The binder covered a broad surface of subunit R of a type III restriction endonuclease from Pseudomonadota, modelled from a sequence that may be just one domain. This surface took in two helical patches rich in aromatic and aliphatic residues, together with the strands and loops between them.

Target sequence: MLEHYWIDDTTEFESVVRQGFSEIKGATHTTDDEPPLDFRVAPSDKSNMARYLFAGFNKCLTNVARFHSDSERRLVVILEREAQKWFRPAKGQFQIFYRSGNDLREYVPDFVAETNTEILMLEPKMATQLKDPEVLAKQAAAVEWCAVASKHAATCDSKPWRYVLIPHDQITDNMAIDFWSRLLGNRIA

Starting design, a 63-residue minibinder: MSEKERNFLKSYSRLSRFLKLISRKLERNGSEDPKEFLKEFIEIFGFENIDPILFEDFFEEER

Co-folded model of the target and the binder:
């Protein structure tokens, strides 16, 4: 058994949880201390979506979430309808790296969703940004990771992984997740 | 085994465990003890990768 990092579980655990609690309080408060909005309803002012906190999820790891655009909220409406579960990844979970100039940087996917047949790494993006070199570098790294993951999954009877870069204008209320994965999955722009 | 392959397998294994952890949380309809969920999360990803929003309800009970 390794090391004192886990011996005093209570002290280190409480320190991390206390820090997380302070950050959650900062992140979940609006300027006006408003309650979270229903994710299914578009807010009246979409110009600064990041200021809103949304709730009402049945298939998300978290009870609340923020979105950077109304397109992300609309994506989640579809995920809550059709996926089995979804979450927003954090740094260190995938450890997918791409080169940005001379720097090696981590790609953190915007959304992950599991369906009956596959696991999707979802990246909503404005159509004007699809040819940005950094977007292309992230895409290439993510597609490679998903290909390796799918080959590995096949050896252990697990679901394949697919990367899907979704232009914002393709996120419509009637769009099916399977349509995205079939037509857009693992593409390199 | 290359270092790239080793790094991939480490991340893949952790993500697989994480997806199962999410399923258990959802099956319990939010009745799961947040402290036990946090402990499992930390075992999978360590302290440096905690998303504070995951644990907002943990401290709302104050003690």
């Amino acid at each position: 058994m390794l090391e004192h990092y886990w011996i005093d579980d209570t002290t280190e655990f409480e320190s991390v949880v206390r820090q997380g609690f302070s950050e959650i309080k900062g992140a979940t408060h609006t300027t006006d201390d408003e309650p979270p909005l229903d994710f299914r309803v578009a807010p009246s002012d979409k110009s600064n979506m990041a200021r809103y906190l949304f709730a009402g999820f049945n298939k998300c790891l978290t009870n609340v979430a923020r979105f950077h655009s109304d397109s992300e909220r609309r994506l989640v409406v579809i995920l809550e309808r059709e996926a089995q579960k979804w979450f927003r990844p954090a740094k260190g979970q995938f450890q997918i790296f791409y080169r940005s100039g001379n720097d090696l940087r981590e790609y953190v996917p915007d959304f992950v969703a599991e369906t009956n047949t596959e696991i999707l790494m979802l990246e909503p993006k404005m159509a004007t940004q699809l040819k940005d070199p950094e977007v292309l570098a992230k895409q290439a790294a993510a597609v490679e990771w998903c290909a390796v993951a799918s080959k590995h999954a096949a050896t252990c009877d697990s679901k394949p992984w697919r990367y899907v870069l979704i232009p914002h204008d393709q996120i419509t209320d009637n769009m099916a997740i399977d349509f995205w994965s079939r037509l857009l999955g693992n593409r390199i722009a | 085994m290359s270092e790239k392959e080793r790094n991939f397998l480490k991340s893949y294994s952790r993500l697989s465990r994480f997806l199962k952890l999410i399923s258990r949380k959802l099956e319990r309809n939010g009745s799961e003890d947040p402290k036990e969920f946090l402990k499992e999360f930390i075992e999978i990803f360590g302290f440096e990768n905690i998303d504070p929003i995951l644990f907002e309800d943990f401290f709302e009970e104050e003690r």

The binder's first helix ran from target Trp145 and His152 past Phe94 and Phe87 to Lys85 and Leu61. Its second helix lay against target Phe13, and its third reached target Phe21, Ile24 and Val64. All structures and outcomes were computed, with each verdict resting on a predicted interface score and none on experiment. Each round altered the baseline, meaning the best design up to that point.

## Round 1

Leu26Glu, Phe59Trp and Glu60Trp together decreased predicted affinity. Binder Leu26 had packed against target Lys59 and Lys85, whereas glutamate only grazed that area. In a shifted pose, binder Trp59 kept target Phe21 but lost Val17 and Arg18, and Trp60 found no stable partner. Reduced packing plausibly explained the decline, and the starting design remained the baseline.

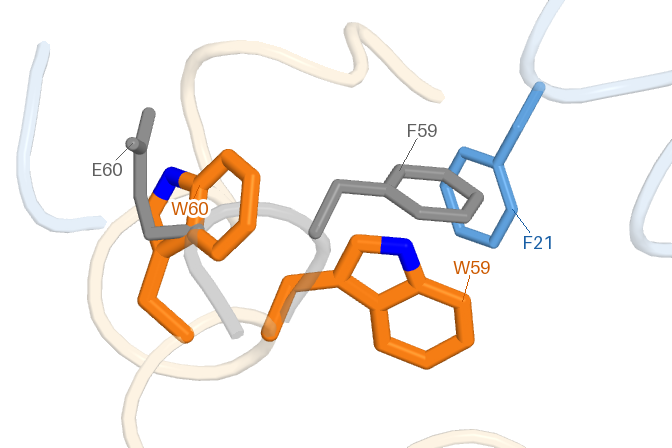
Phe59Trp and Glu60Trp near target Phe21, with the old binder overlaid on the new pose; old side chains are gray, new ones orange and target residues blue. In every panel, a dashed line is a polar contact in that particular model; a bond that most other predictions lack is treated as absent in the text.

## Round 2

The variant carrying Tyr12Val, Leu15Pro and Phe59Leu scored far below the baseline and was dropped. It could not be placed with confidence, so its contacts were unknown. Binder Tyr12 had rested on target Ala149 and His152, Leu15 on target Gln93, Phe94 and Trp145, and Phe59 on the target's Phe21 patch. Proline, lacking a backbone amide hydrogen, may have disrupted the first helix, but it was not tested alone.

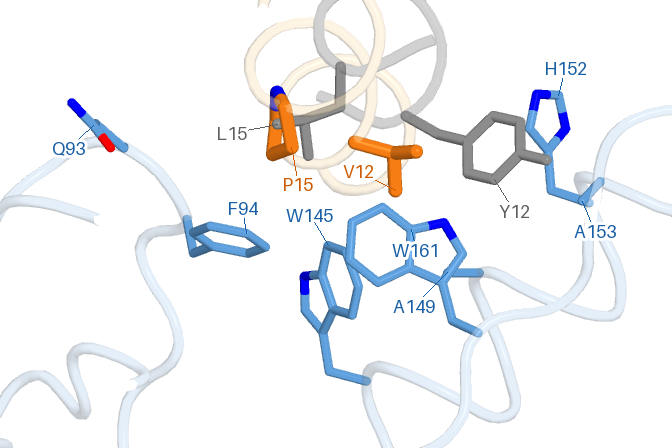
Leu15Pro and Tyr12Val with target Gln93, Phe94, Trp145, Ala149 and His152.

## Round 3

Glu61Met increased predicted affinity and became the baseline. The binder's glutamate had made no lasting contact, and methionine only brushed target Asn63. Elsewhere, binder Lys25 and Asp57 gained hydrogen bonds to that asparagine, and binder Phe55 gained packing on target Gly20. The benefit therefore seemed indirect, perhaps from the third helix settling more closely once a charge was removed.

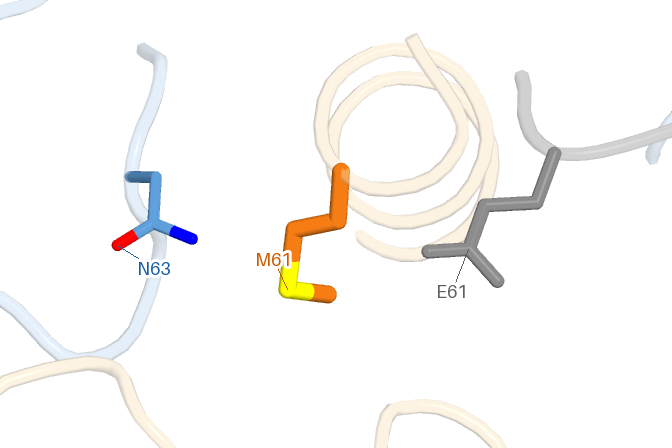
Glu61Met beside target Asn63, with the old binder overlaid on the new pose.

## Round 4

Combining Ser11Lys, Glu56Met and Glu62Leu gave a poorer predicted binder, which was not kept. Binder Ser11 had packed on target Phe94 and hydrogen-bonded to its backbone; the longer lysine engaged target Gln95 instead. Binder Glu56 had packed on target Ile24 and formed a salt bridge with Arg66, and uncharged methionine retained neither contact. Binder position 62 lost only a marginal contact. The pose shifted, and the missing salt bridge was one plausible cost.

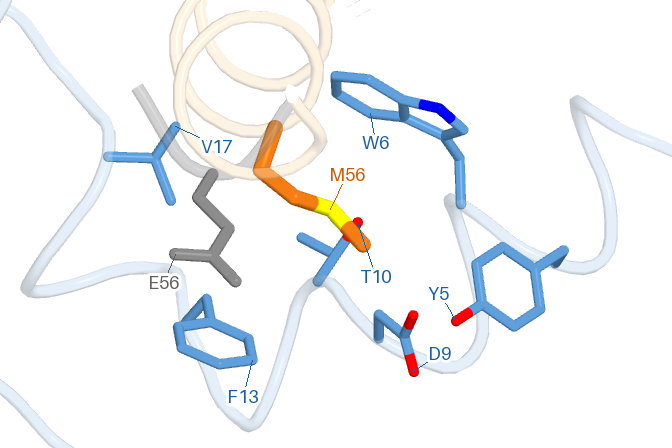
Glu56Met with target Tyr5, Trp6, Phe13 and Val17, the old binder overlaid on the new pose.

## Round 5

With Arg14Lys, Phe45Tyr, Ile53Glu and Phe55Trp, the design came out behind in the prediction, leaving the baseline unchanged. Binder Lys14 lost the arginine's hydrogen bond to the target Gly92 backbone, and Tyr45 exchanged packing on target Gln93 for a hydrogen bond to the Arg88 backbone. Binder Glu53 paired with target Arg66 but gave up packing on Val64 and Ala65. The bulkier binder Trp55 left target Val16 and Gly20 and reached Phe21. The new polar contacts apparently did not compensate for these losses in the shifted pose.

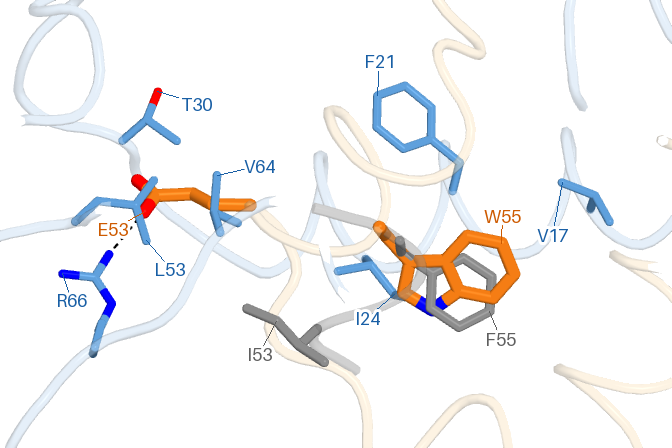
Phe55Trp and Ile53Glu with target Val17, Phe21, Ile24, Val64 and Arg66.

## Round 6

Phe58Gln alone was inferior by the score and was discarded. The binder's ring had packed on target Trp6, while glutamine held no persistent contact. The pose moved, and binder Leu38, Phe47 and Ile53 lost target Phe13, Val16 and Val64, respectively. These distant effects suggested that the phenylalanine helped position the binder as a whole.

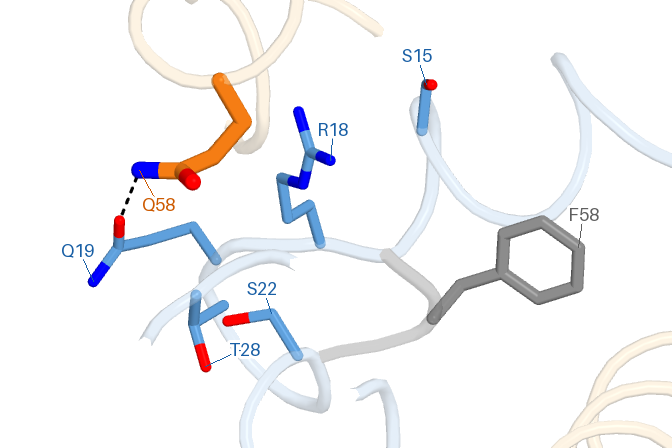
Phe58Gln with target Ser15, Arg18, Gln19 and Ser22, the old binder overlaid on the new pose.

## Round 7

Predicted affinity fell with Leu9Tyr, Phe55His and Phe59Leu, so the baseline stood. Binder Tyr9 packed on target His152 as leucine had. However, binder His55 lost the nonpolar patch of target Val16, Val17, Gly20 and Ile24, and Leu59 lost target Phe21 and Ile24, as the pose shifted. The more polar histidine probably suited that patch poorly, although its effect was not isolated.

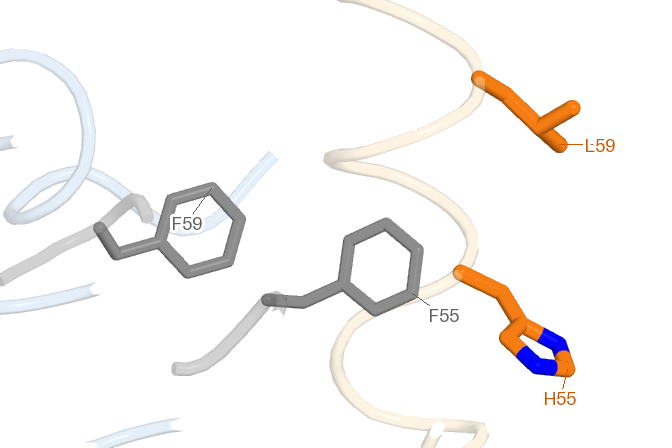
Phe55His and Phe59Leu, with the old binder overlaid on the new pose and no target residue near enough to draw.

## Round 8

Ser11His, Ile22Gln, Lys25Met and Lys35Trp yielded a design that scored below the baseline and was set aside. In an altered pose, binder His11 engaged target Gln95 in place of Phe94. Binder Gln22 hydrogen-bonded to the target Trp86 backbone but lost the isoleucine's packing on Phe87. Binder Met25 still lay on target Leu61, yet without an amino group it lost the hydrogen bonds to that residue's backbone and to Asn63. Binder Trp35 met target Arg18 instead of Trp6 and Phe13. Any of these changes could have contributed.

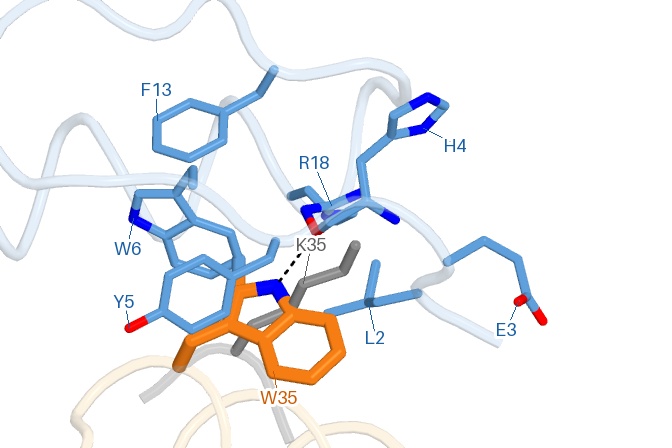
Lys35Trp with target Tyr5, Trp6, Phe13 and Arg18.

## Round 9

Leu15Lys left predicted affinity about the same and was not adopted. The binder's lysine kept target Phe94 and Trp145, lost Gln93, reached Trp161 and hydrogen-bonded to the Gln95 backbone. Its long aliphatic stem apparently stood in for leucine among the rings. The pose adjusted, with binder Ser11 moving from target Phe94 to Trp145.

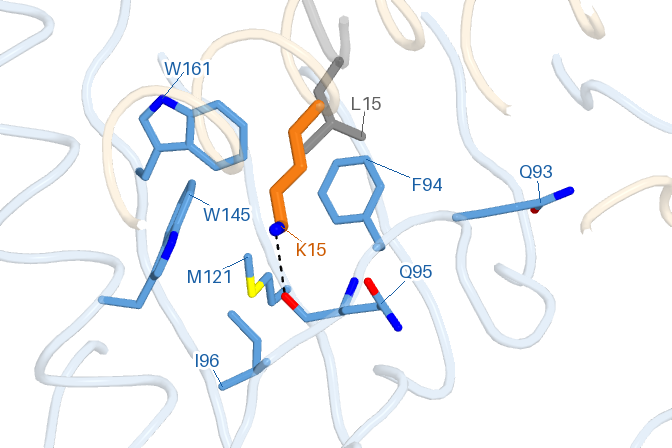
Leu15Lys among target Gln93, Phe94, Gln95, Trp145 and Trp161.

## Round 10

Lys39Asn made a poorer predicted binder and was not carried forward. Binder Lys39 had packed against target Phe13, which the shorter asparagine scarcely reached. Binder Phe55 and Glu56 also lost target Gly20 and Ile24, respectively. The lysine probably served here as a long stem lying against an aromatic ring.

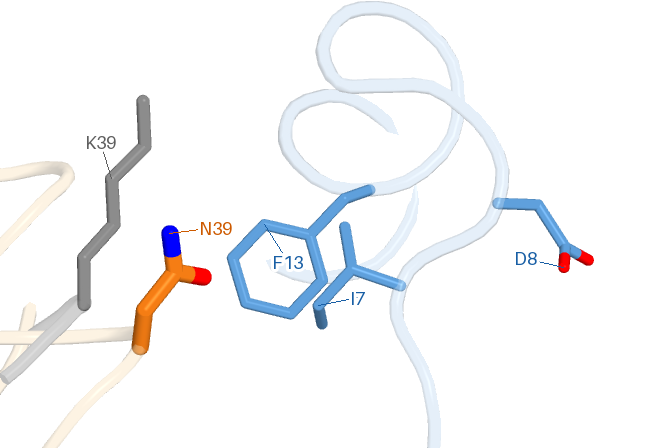
Lys39Asn near target Ile7, Asp8 and Phe13.

## Round 11

Leu19Gly, Phe45Tyr, Asp51Asn and Glu60Asp together came out far behind in the prediction and were rejected. No reliable pose was obtained. In the baseline, binder Leu19 had packed on target Phe87, Phe45 on target Gln93, Asp51 on target Ala90, and Glu60 on target Pro36 and Val64. Glycine removes a side chain and tends to loosen helices, making it a likely but unproven cause.

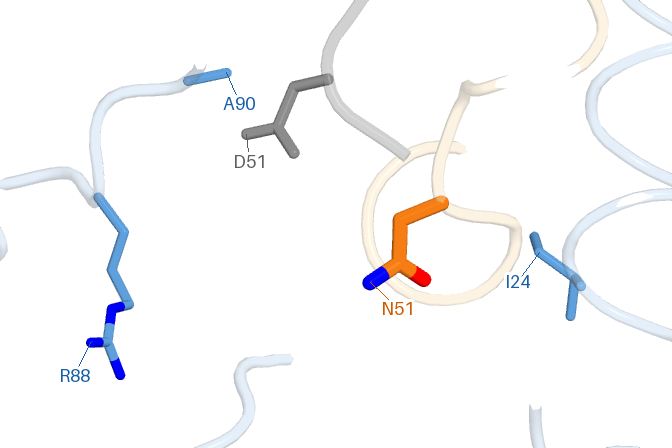
Asp51Asn near target Ile24, Arg88 and Ala90, with the variant overlaid on the earlier design's pose.

## Round 12

The combination of Ser11Ala, Phe18Tyr and Ser23Glu was inferior by the score, and the baseline was retained. Binder Ala11 still packed on target Phe94 but, lacking a hydroxyl, lost the hydrogen bond to its backbone. Binder Tyr18 kept target Leu61 and Phe87, and Glu23 turned a hydrogen bond with target Lys85 into a salt bridge. The pose shifted and binder Leu26 lost its packing on that lysine, so indirect losses may have outweighed the charge pairing.

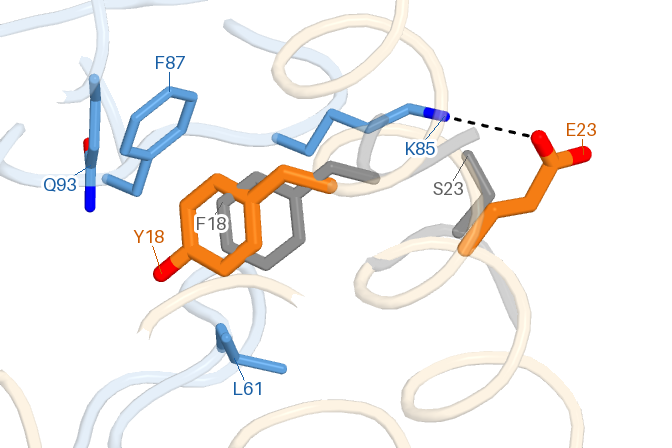
Phe18Tyr and Ser23Glu with target Leu61, Lys85, Phe87 and Gln93.

## Round 13

A design with Leu9Val, Phe47Tyr, Phe55Leu and Glu62Leu scored about level with the baseline and did not replace it. Binder Val9 no longer reached target His152, while Tyr47 preserved packing on target Glu12, Phe13 and Val16. Binder Leu55 held target Val17 and Gly20, though not Val16 or Ile24, and Leu62 picked up target Tyr5. A smaller nonpolar residue thus seemed tolerable at position 55, at least in this combination.

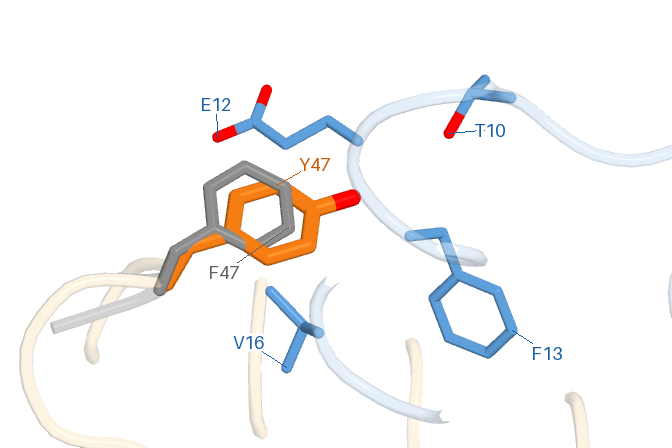
Phe47Tyr with target Thr10, Glu12, Phe13 and Val16.

## Round 14

Phe55Glu decreased predicted affinity and was abandoned. The binder's glutamate kept none of the ring's contacts with target Val16, Val17, Gly20 and Ile24. The pose shifted, and binder Asp57 lost its hydrogen bond to the target Asn63 backbone. Burying a carboxylate on this nonpolar patch would be costly, an explanation consistent with the earlier histidine and leucine variants.

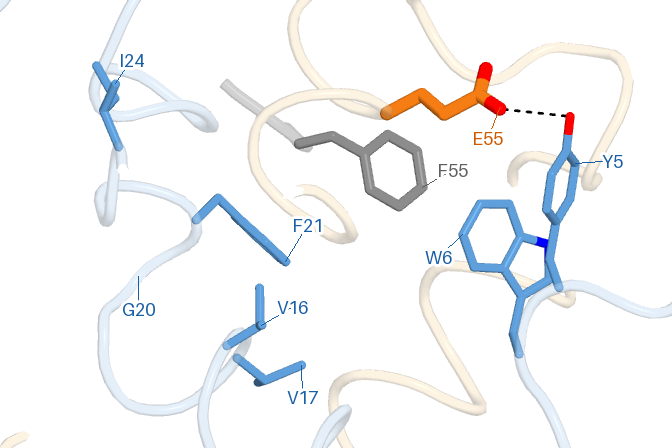
Phe55Glu with target Val16, Val17, Gly20, Phe21 and Ile24.

## Round 15

The Leu26Met variant scored below the baseline and was not retained. The binder's methionine packed on target Lys59 but no longer on Lys85, and in the shifted pose the third helix lost contacts with target Gly20, Ile24 and Asn63. Since glutamate had also failed to pack on both lysines, leucine's branched shape appeared to matter as well as its hydrophobicity.

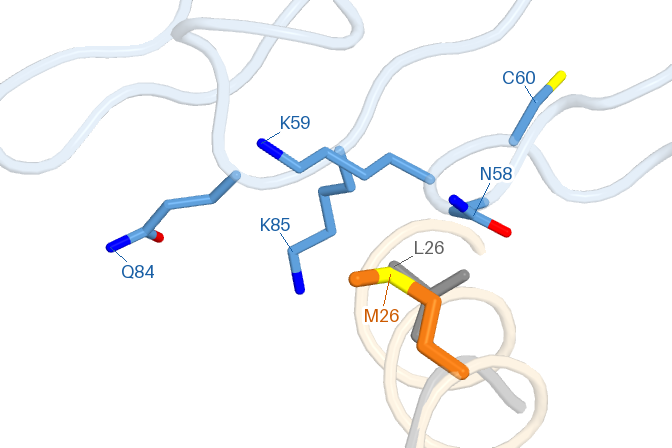
Leu26Met with target Asn58, Lys59, Gln84 and Lys85.

## Round 16

Arg6Glu, Ser13Glu, Phe59Lys and Glu60Tyr produced a better predicted binder, which became the baseline. Binder positions 6 and 13 had no stable target contact before or after. Binder Lys59 traded packing on target Phe21 and Ile24 for a salt bridge with Asp32, an option unavailable to the tryptophan and leucine tried earlier. Binder Tyr60 kept target Pro36 and Val64 and added Asn63. These new contacts plausibly drove the gain, but the substitutions were not tested separately.

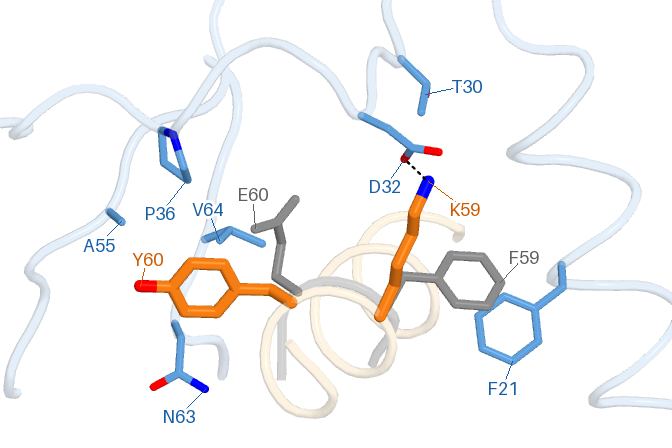
Glu60Tyr and Phe59Lys with target Phe21, Asp32, Pro36, Asn63 and Val64.

## Round 17

With Ser23Asp, Phe37Tyr and Phe41Tyr, the design came out ahead in the prediction, and all were kept. Binder Asp23 replaced the serine's hydrogen bond to target Lys85 with a salt bridge. Binder Tyr37 remained on target Leu61, and Tyr41 hydrogen-bonded to target Gln93, which phenylalanine had only skimmed. Polar contacts added to largely intact packing may have explained the gain. Glutamate at binder position 23 had also formed a salt bridge in a poorer design, so that pairing alone did not guarantee improvement.

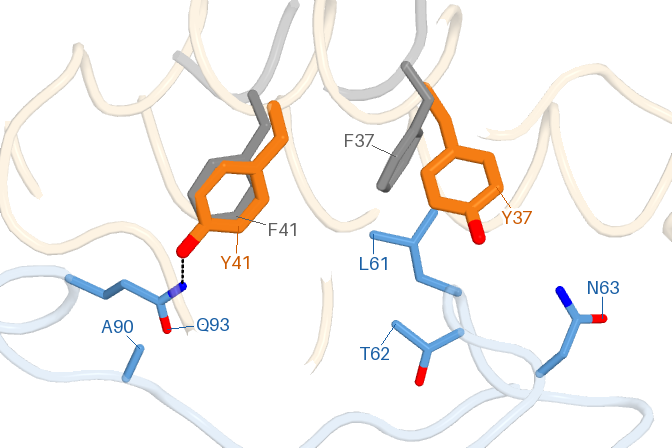
Phe37Tyr and Phe41Tyr with target Leu61, Thr62, Asn63 and Gln93.

## Final design and target preferences

The round 17 design was the best overall, scoring far above the start with a confidently predicted interface. It carried Arg6Glu, Ser13Glu, Ser23Asp, Phe37Tyr, Phe41Tyr, Phe59Lys, Glu60Tyr and Glu61Met.

Final sequence: MSEKEENFLKSYERLSRFLKLIDRKLERNGSEDPKEYLKEYIEIFGFENIDPILFEDFKYMER

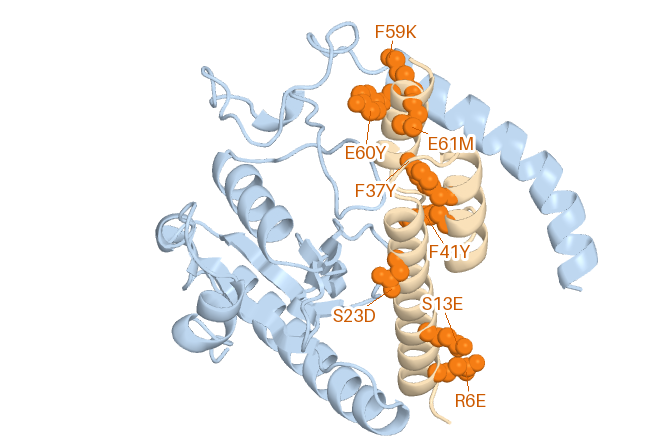
The final complex, with the target pale blue, the binder pale orange and side chains that differ from the start as orange spheres.

The predictions favored a largely nonpolar first helix. Binder Phe8 and Tyr12 covered the target's Ala149 and His152 patch, leucine or lysine at position 15 lay against target Phe94 and Trp145, and binder Phe18, Leu19 and Ile22 surrounded target Phe87. Single substitutions gave the clearest preferences: binder Leu26 beside target Lys59, the long Lys39 against target Phe13, a nonpolar residue at position 55 over target Val16 to Ile24, phenylalanine over glutamine at 58, and methionine over glutamate at 61.

Polar groups were favored where the target offered a partner, although this evidence came from combined substitutions. Binder Asp23, Glu56 and Lys59 paired with target Lys85, Arg66 and Asp32, respectively, while binder Tyr41 bonded to target Gln93 and Tyr60 covered target Pro36, Asn63 and Val64. The predictions argued against an acidic residue at binder position 55, a short polar one at 39 and methionine at 26. More tentatively, they disfavored replacing binder Ser11 or placing proline or glycine in the contact face of the first helix.